Mutations in an antibody Fv modelled against a DUF2190 family protein

The target was a DUF2190 family protein, with the sequence MAINVSYGKGEHIALIADKKYESGKPVRIGAIAGVAMTTAEQGQKVTIWRNGSYRLPVKETVQAGAIVKLGTDGMLTTGAGKIWGVALQTSASAGATIEVAPVGVAFD

The starting Fv, numbered sequentially along each chain, was VH: EVQLQESGPSLVKPSQTLSLTCSVTGDSITRDIWNWIRKFPGNKLEYMGYIFSSGSTLYNPSLKSRISITRDTSKNQYYLQLNSVTTEDTATYYCARNKNGDGLDYWGQGTTLTVSS VL: DVLMTQTPLSLPVSLGDQASISCRSSQSLQLVEDENELEWYLQKPGQSPKLLIYKASNRFSGVPDRFSGSGSGTDFTLKISRVEAEDLGVYYCFQDLRFPFTFGAGTKLELK

Structure prediction before any mutation:
Amino acid sequence: MAINVSYGKGEHIALIADKKYESGKPVRIGAIAGVAMTTAEQGQKVTIWRNGSYRLPVKETVQAGAIVKLGTDGMLTTGAGKIWGVALQTSASAGATIEVAPVGVAFD
Amino acid sequence: EVQLQESGPSLVKPSQTLSLTCSVTGDSITRDIWNWIRKFPGNKLEYMGYIFSSGSTLYNPSLKSRISITRDTSKNQYYLQLNSVTTEDTATYYCARNKNGDGLDYWGQGTTLTVSS
Amino acid sequence: DVLMTQTPLSLPVSLGDQASISCRSSQSLQLVEDENELEWYLQKPGQSPKLLIYKASNRFSGVPDRFSGSGSGTDFTLKISRVEAEDLGVYYCFQDLRFPFTFGAGTKLELK
Repeated sequence: MAINVSYGKGEHIALIADKKYESGKPVRIGAIAGVAMTTAEQGQKVTIWRNGSYRLPVKETVQAGAIVKLGTDGMLTTGAGKIWGVALQTSASAGATIEVAPVGVAFD
Repeated sequence: EVQLQESGPSLVKPSQTLSLTCSVTGDSITRDIWNWIRKFPGNKLEYMGYIFSSGSTLYNPSLKSRISITRDTSKNQYYLQLNSVTTEDTATYYCARNKNGDGLDYWGQGTTLTVSS
Repeated sequence: DVLMTQTPLSLPVSLGDQASISCRSSQSLQLVEDENELEWYLQKPGQSPKLLIYKASNRFSGVPDRFSGSGSGTDFTLKISRVEAEDLGVYYCFQDLRFPFTFGAGTKLELK
């Protein structure tokens, strides 16, 4: 059964930022994979949404169900990076903004 | 279970450099945030700084450029260096872990440093 | 720097009393709605500090339910519903929202 999941009240976690993080961007801090809810400078806490789904650009074309990673440039990619989550939509073109979901905690 | 243990000298002369070691067991220092805190006579606590899982550091400006925090991941140890100490640096020094930003959940037992001629 | 003001500095009690300790910050500690970046620690004589409460109201693992934290923004309270002998020591509030992180001056919970 396919369930259309809109963002509901999910768990979030506050982590001390080791660098600047911008609200709305995907993040991977240690094993935590999610989306920054707040903008934070180094030494401030950043709130990370660890679940739900988000509309974010992915550098390459992807199929629904594909693993996406976070690259060092801060972009979601199928190339080099740390595991971040999955694509929930097949993209029409490289760089398309699609529905994606973070894994919350990555074991890689 | 996570355990932290401070080690280093108990007495240092003014103008010298304090060097302390925190040995960690039960967790890897390549994860989470690793901190130094000190308690002065009179029970005042001061947060000194951290080293993050990535190796990034941040230091309390009150210590100016006297502080350095480093690590050796192969030994699972991290270190405090405090230069040009004075008698006002006399304190009990603690190492502590911060997991996920939920506070300082494990502390070492502390090591007391006296700065005296 | 965020200044943390604890009151009282000394709190004499009898065992079984309810105790209440206040912490006020010079800047809001609210990160997002319903989340405040304030912790409470207890340091018993001869021991290292131990985490009691994180994010203002969450008990750390193993902490008895007689401890409760509340408050938001700039005003926070730690309550102990029935003081036991093992609760004696110095209580510190701590903010970890804005670097440098800062402690309150401490509240000594002691017997009358």

All structures and binding effects were computed, and none was measured.

The heavy N100G + light L31M variant was predicted to bind about as well as the starting design, which remained the reference. Heavy Gly100 grazed target Ala14 and Leu15, as Asn100 had, and also Ile16. In CDR-L1, Met31 rested against target Lys45 like the leucine it replaced, suggesting that either flexible nonpolar side chain could fit. Light Glu33 gained a hydrogen bond to target His12, without evident benefit.

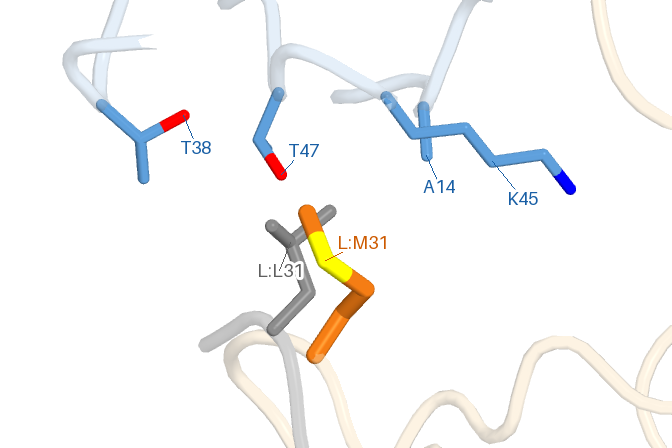
Light L31M near target Ala14, Thr38, Lys45 and Thr47, with the old side chain gray, the new one orange and target residues blue. Here and below, any dashes link polar atoms that lie close in one sampled model; some don't hold up in repeat predictions, and the text doesn't count them.

Per the model, heavy F52S + light L31Y lowered binding. Heavy Phe52 in CDR-H2 had lain against target Asp18 and Ile29, and light Leu31 against Lys45. The variant had no reliable pose. Serine may have covered too little surface, or tyrosine may have been too bulky, but the effects were not separated.

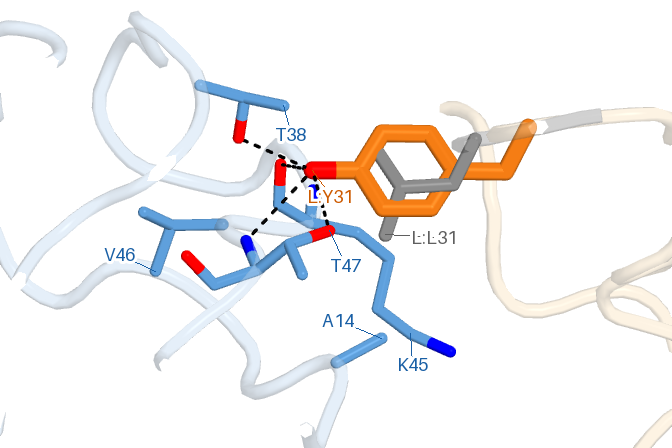
Light L31Y near target Ala14, Lys45 and Thr47.

The model suggested that heavy Y50K left affinity lower than before. Tyr50 in CDR-H2 had packed against target Ile16, and the lysine variant could not be placed with confidence. A flexible, charged side chain was probably a poor substitute for a ring beside this hydrophobic residue.

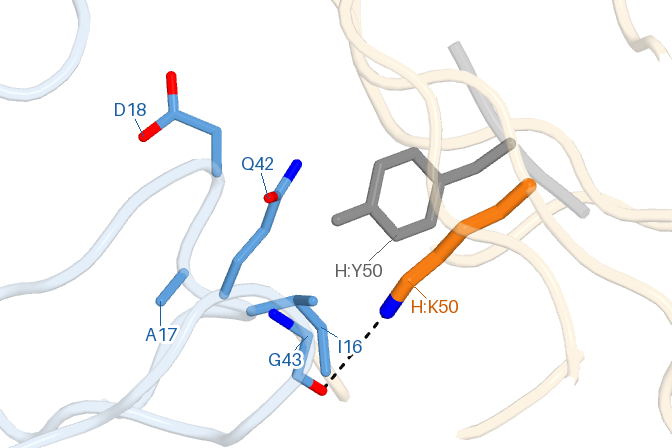
Heavy Y50K near target Ile16, Asp18 and Gln42.

According to the prediction, heavy F52H bound much like the reference. Histidine kept the contact with target Asp18, gave up Ile29 and hydrogen-bonded to the Ile16 backbone, which a phenyl ring cannot do. Heavy Ser54 and Ser56 engaged Asp18, and heavy Tyr50 reached Gly43, but light Leu97 lost its backbone hydrogen bond with Lys45. Gains and losses apparently cancelled, and the mutation was not retained here.

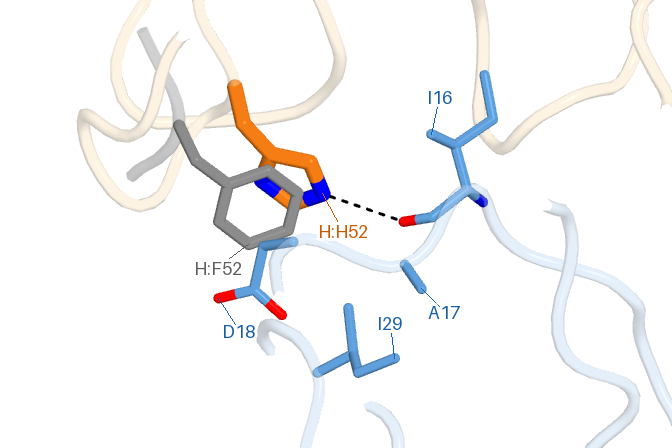
Heavy F52H near target Ile16, Asp18 and Ile29.

With heavy Y50F + light F99Y + light F101L, modelled binding fell. Heavy Tyr50 and light Phe101 had flanked target Ile16, while light Phe99 in CDR-L3 had covered Gly43. The variant removed a hydroxyl, added another and replaced a ring with a branched chain. With no dependable pose, the loss could not be assigned among these changes.

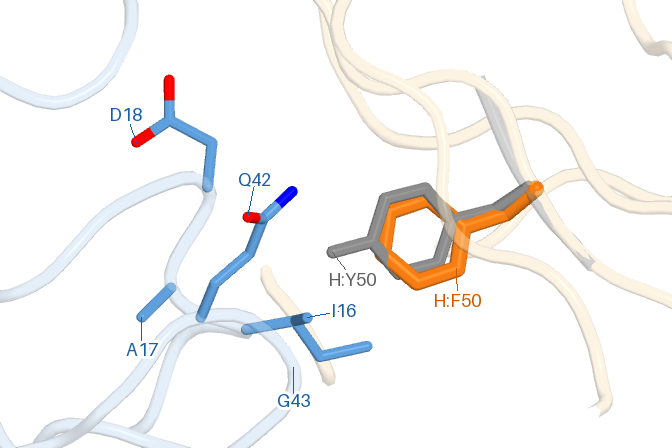
Heavy Y50F laid onto the reference pose, near target Ile16, Gln42 and Gly43.

Heavy N98I left predicted affinity about where it was. Asn98 in CDR-H3 had only brushed target Ile16, whereas isoleucine packed against it. The hydrophobic pairing was chemically reasonable but gave no clear gain alone, and the reference was unchanged.

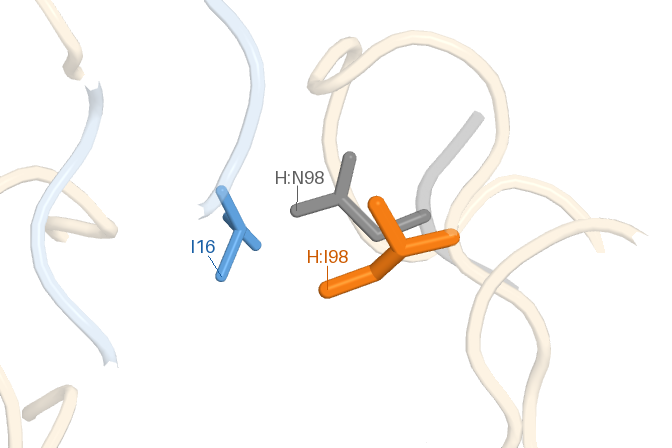
Heavy N98I beside target Ile16.

Light E35L was predicted to bind less well than the reference. Glu35 in CDR-L1 had made only marginal contact with target Ala14, and the variant lacked a trustworthy pose. The contacts did not explain the loss, although this loop position may prefer a polar residue.

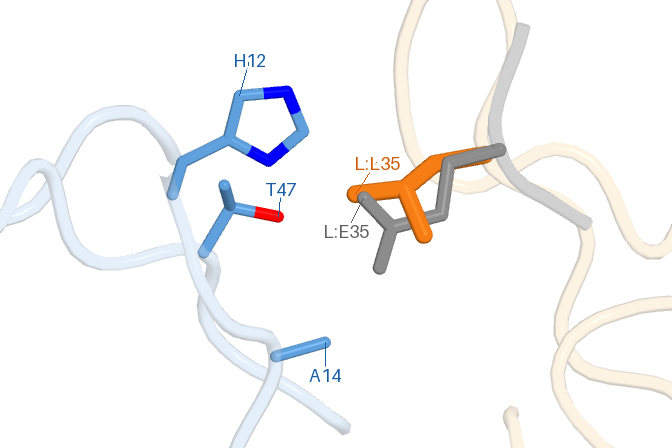
Light E35L laid onto the reference pose, near target His12, Ala14 and Thr47.

Per the model, heavy F52H + heavy N98I + heavy N100Q raised binding, and this variant became the reference. His52 hydrogen-bonded to the target Ile16 backbone and lay against Ile16 and Asp18, while Ile98 also packed on Ile16. The longer Gln100 settled against Leu15, which asparagine had only grazed. Heavy Ser54 gained contact with Asp18, and heavy Thr57 lost its backbone hydrogen bond to Gln42. Since F52H and N98I had each been neutral alone, the gain could have come from Gln100 or from the combination.

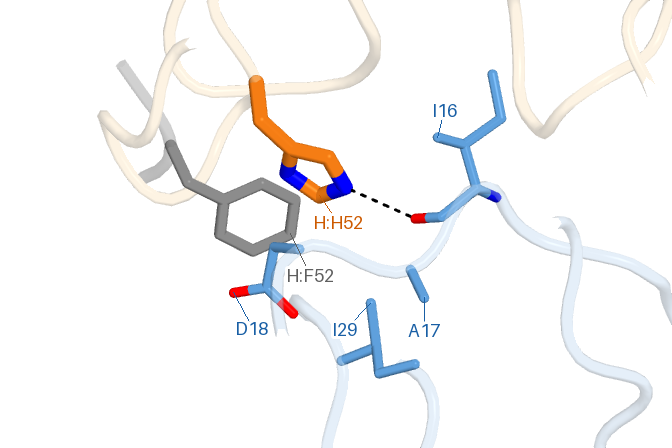
Heavy F52H near target Ile16, Asp18 and Ile29.

The model suggested higher affinity for heavy I29V + light Q30E, and both mutations were carried forward. Neither position, in CDR-H1 and CDR-L1 respectively, touched the target consistently before or after. Direct contacts therefore offered no explanation, though loop shape or charge may have mattered.

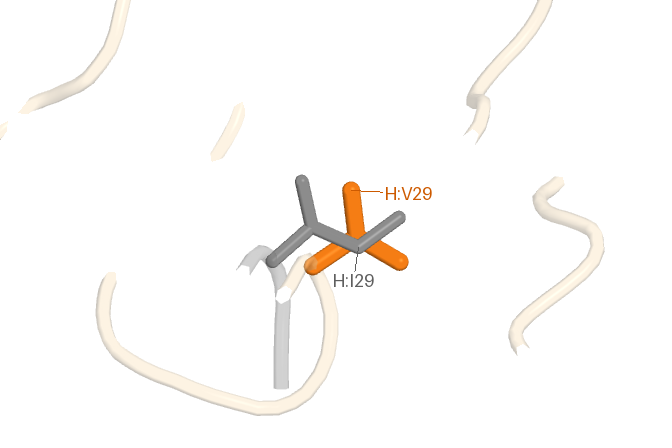
Heavy I29V, with no target residue close enough to be drawn.

The heavy Y50D + heavy S54P + light L31P + light R98H variant was predicted to bind far worse than the reference, and no convincing pose emerged. Heavy Tyr50 had contacted target Ile16, heavy Ser54 had hydrogen-bonded to Asp18, light Leu31 had met Ala14 and Lys45, and light Arg98 had skimmed Gly43 and Gln44. A carboxylate beside Ile16, the missing serine hydroxyl and proline constraints on the loops were all plausible causes.

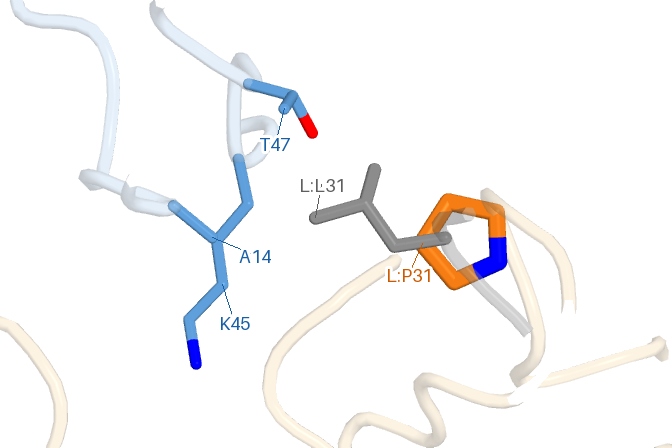
Light L31P laid onto the reference pose, near target Ala14, Lys45 and Thr47.

After heavy D102V, modelled binding moved upward, and the mutation entered the reference. Neither aspartate nor valine at this CDR-H3 position made a persistent target contact. The benefit was presumably indirect, perhaps through the removal of a charge or a change in loop conformation.

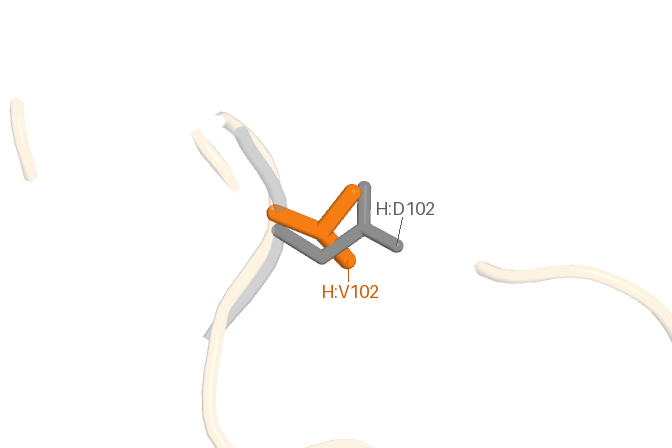
Heavy D102V, with no target residue within drawing range.

Heavy Y50H + light F101A left computed affinity roughly unchanged and was not adopted. Heavy His50 only brushed target Ile16, light Ala101 no longer reached it, and light Phe99 lost its backbone hydrogen bond with Gly43. The contacts did not account for this tolerance, although heavy His52 and Ile98 may by then have covered Ile16 sufficiently.

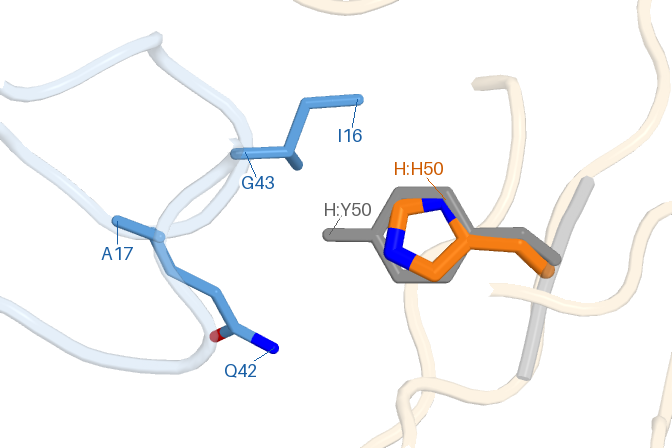
Heavy Y50H near target Ile16, Gln42 and Gly43.

According to the prediction, heavy G101T + light D34G + light E35T + light R98K bound better, and it became the reference. Heavy Thr101 extended glycine's faint contact with target Ala14 to Leu15. Light position 34 stayed clear of the target, Thr35 lost glutamate's glancing contacts with His12 and Ala14, and Lys98 skimmed Gly43 and Gln44 as arginine had.

The clearer changes were in neighbouring CDR-L1 residues. Light Val32 gained target Thr38, light Glu33 packed against and hydrogen-bonded to Thr47, and light Leu31 left Ala14. Replacing the acidic residues may have let the loop reseat, but no mutation was isolated. Unlike the earlier leucine, Thr35 kept its position polar.

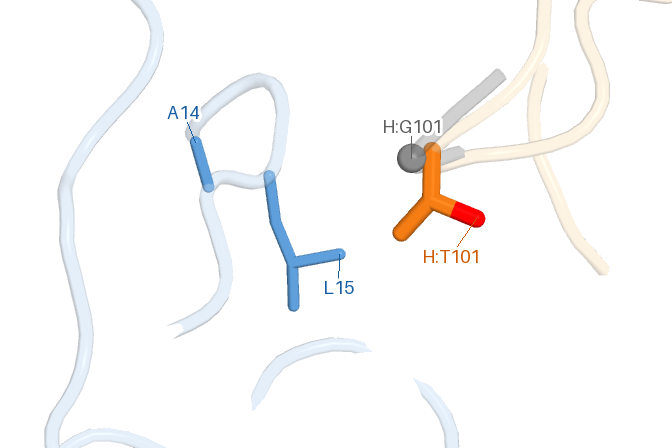
Heavy G101T near target Ala14 and Leu15.

Per the model, heavy S53G + light K98P reduced binding sharply. Heavy Ser53 had lightly touched target Gly30, light Lys98 had grazed Gly43 and Gln44, and neither replacement held a contact. Light Leu97 and Phe99 lost their backbone hydrogen bonds with Lys45 and Gly43, respectively, and Phe99 also lost its packing. A proline between them may have distorted CDR-L3, though the glycine could have contributed. Heavy Thr101 newly met target Tyr7, but the variant was discarded.

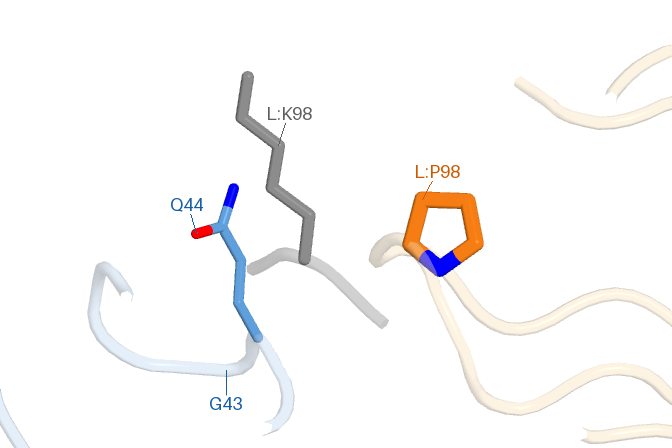
Light K98P near target Gly43 and Gln44.

The model suggested that heavy Y50S + heavy I98V left affinity far lower, so the reference stood. Both side chains shrank beside target Ile16: Ser50 lost contact and Val98 scarcely reached it. Heavy His52 also lost its packing there, light Val32 left Thr47, and light Leu97 lost its backbone bond with Lys45. New contacts from heavy Ser56, Leu58 and Thr101 to target Asp18, Gly43 and Tyr7 did not compensate. Uncovering Ile16 may have shifted the whole Fv.

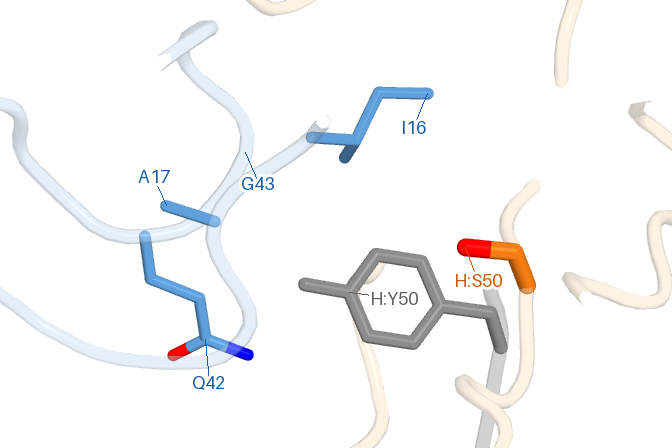
Heavy Y50S near target Ile16, Gln42 and Gly43.

The best design carried heavy I29V + F52H + N98I + N100Q + G101T + D102V and light Q30E + D34G + E35T + R98K. It was predicted to bind far better than the starting Fv, with moderate confidence in the interface. Its sequence was VH: EVQLQESGPSLVKPSQTLSLTCSVTGDSVTRDIWNWIRKFPGNKLEYMGYIHSSGSTLYNPSLKSRISITRDTSKNQYYLQLNSVTTEDTATYYCARIKQTVGLDYWGQGTTLTVSS VL: DVLMTQTPLSLPVSLGDQASISCRSSQSLELVEGTNELEWYLQKPGQSPKLLIYKASNRFSGVPDRFSGSGSGTDFTLKISRVEAEDLGVYYCFQDLKFPFTFGAGTKLELK

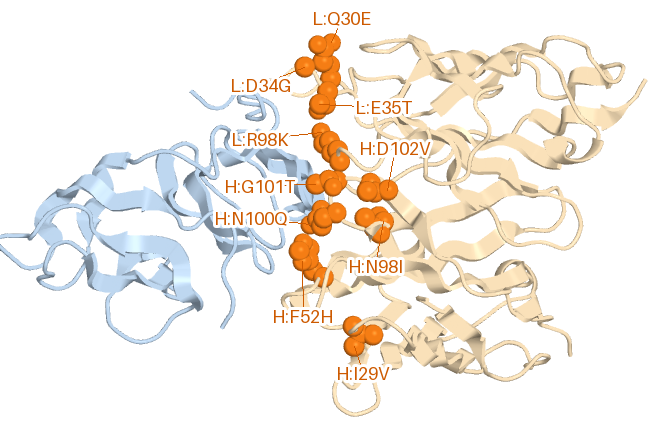
The final complex, with the target pale blue, the binder pale orange and side chains that differ from the start as orange spheres.

Overall, the predictions favored enclosing target Ile16 with rings and nonpolar side chains, supplied by heavy Ile33, Tyr50, His52 and Ile98 and light Phe101, the last apparently dispensable. Polar groups suited the edge of this patch: heavy His52 and Gln100 bonded to the Ile16 backbone, and heavy Ser54 and Ser56 engaged Asp18. On the neighbouring target strand, the favored design paired the light Leu97 and Phe99 backbone with Lys45 and Gly43. It met Lys45 with acidic light Glu37 and Asp96 and nonpolar Leu31, and Thr47 with light Val32 and Glu33.

The predictions argued against lysine at heavy 50 and leucine at light 35. From combined mutations only, they also disfavored small or acidic residues at heavy 50, serine at heavy 52 and prolines in the contacting loops. They favored valine over aspartate at heavy 102, so positions without target contacts also merited attention.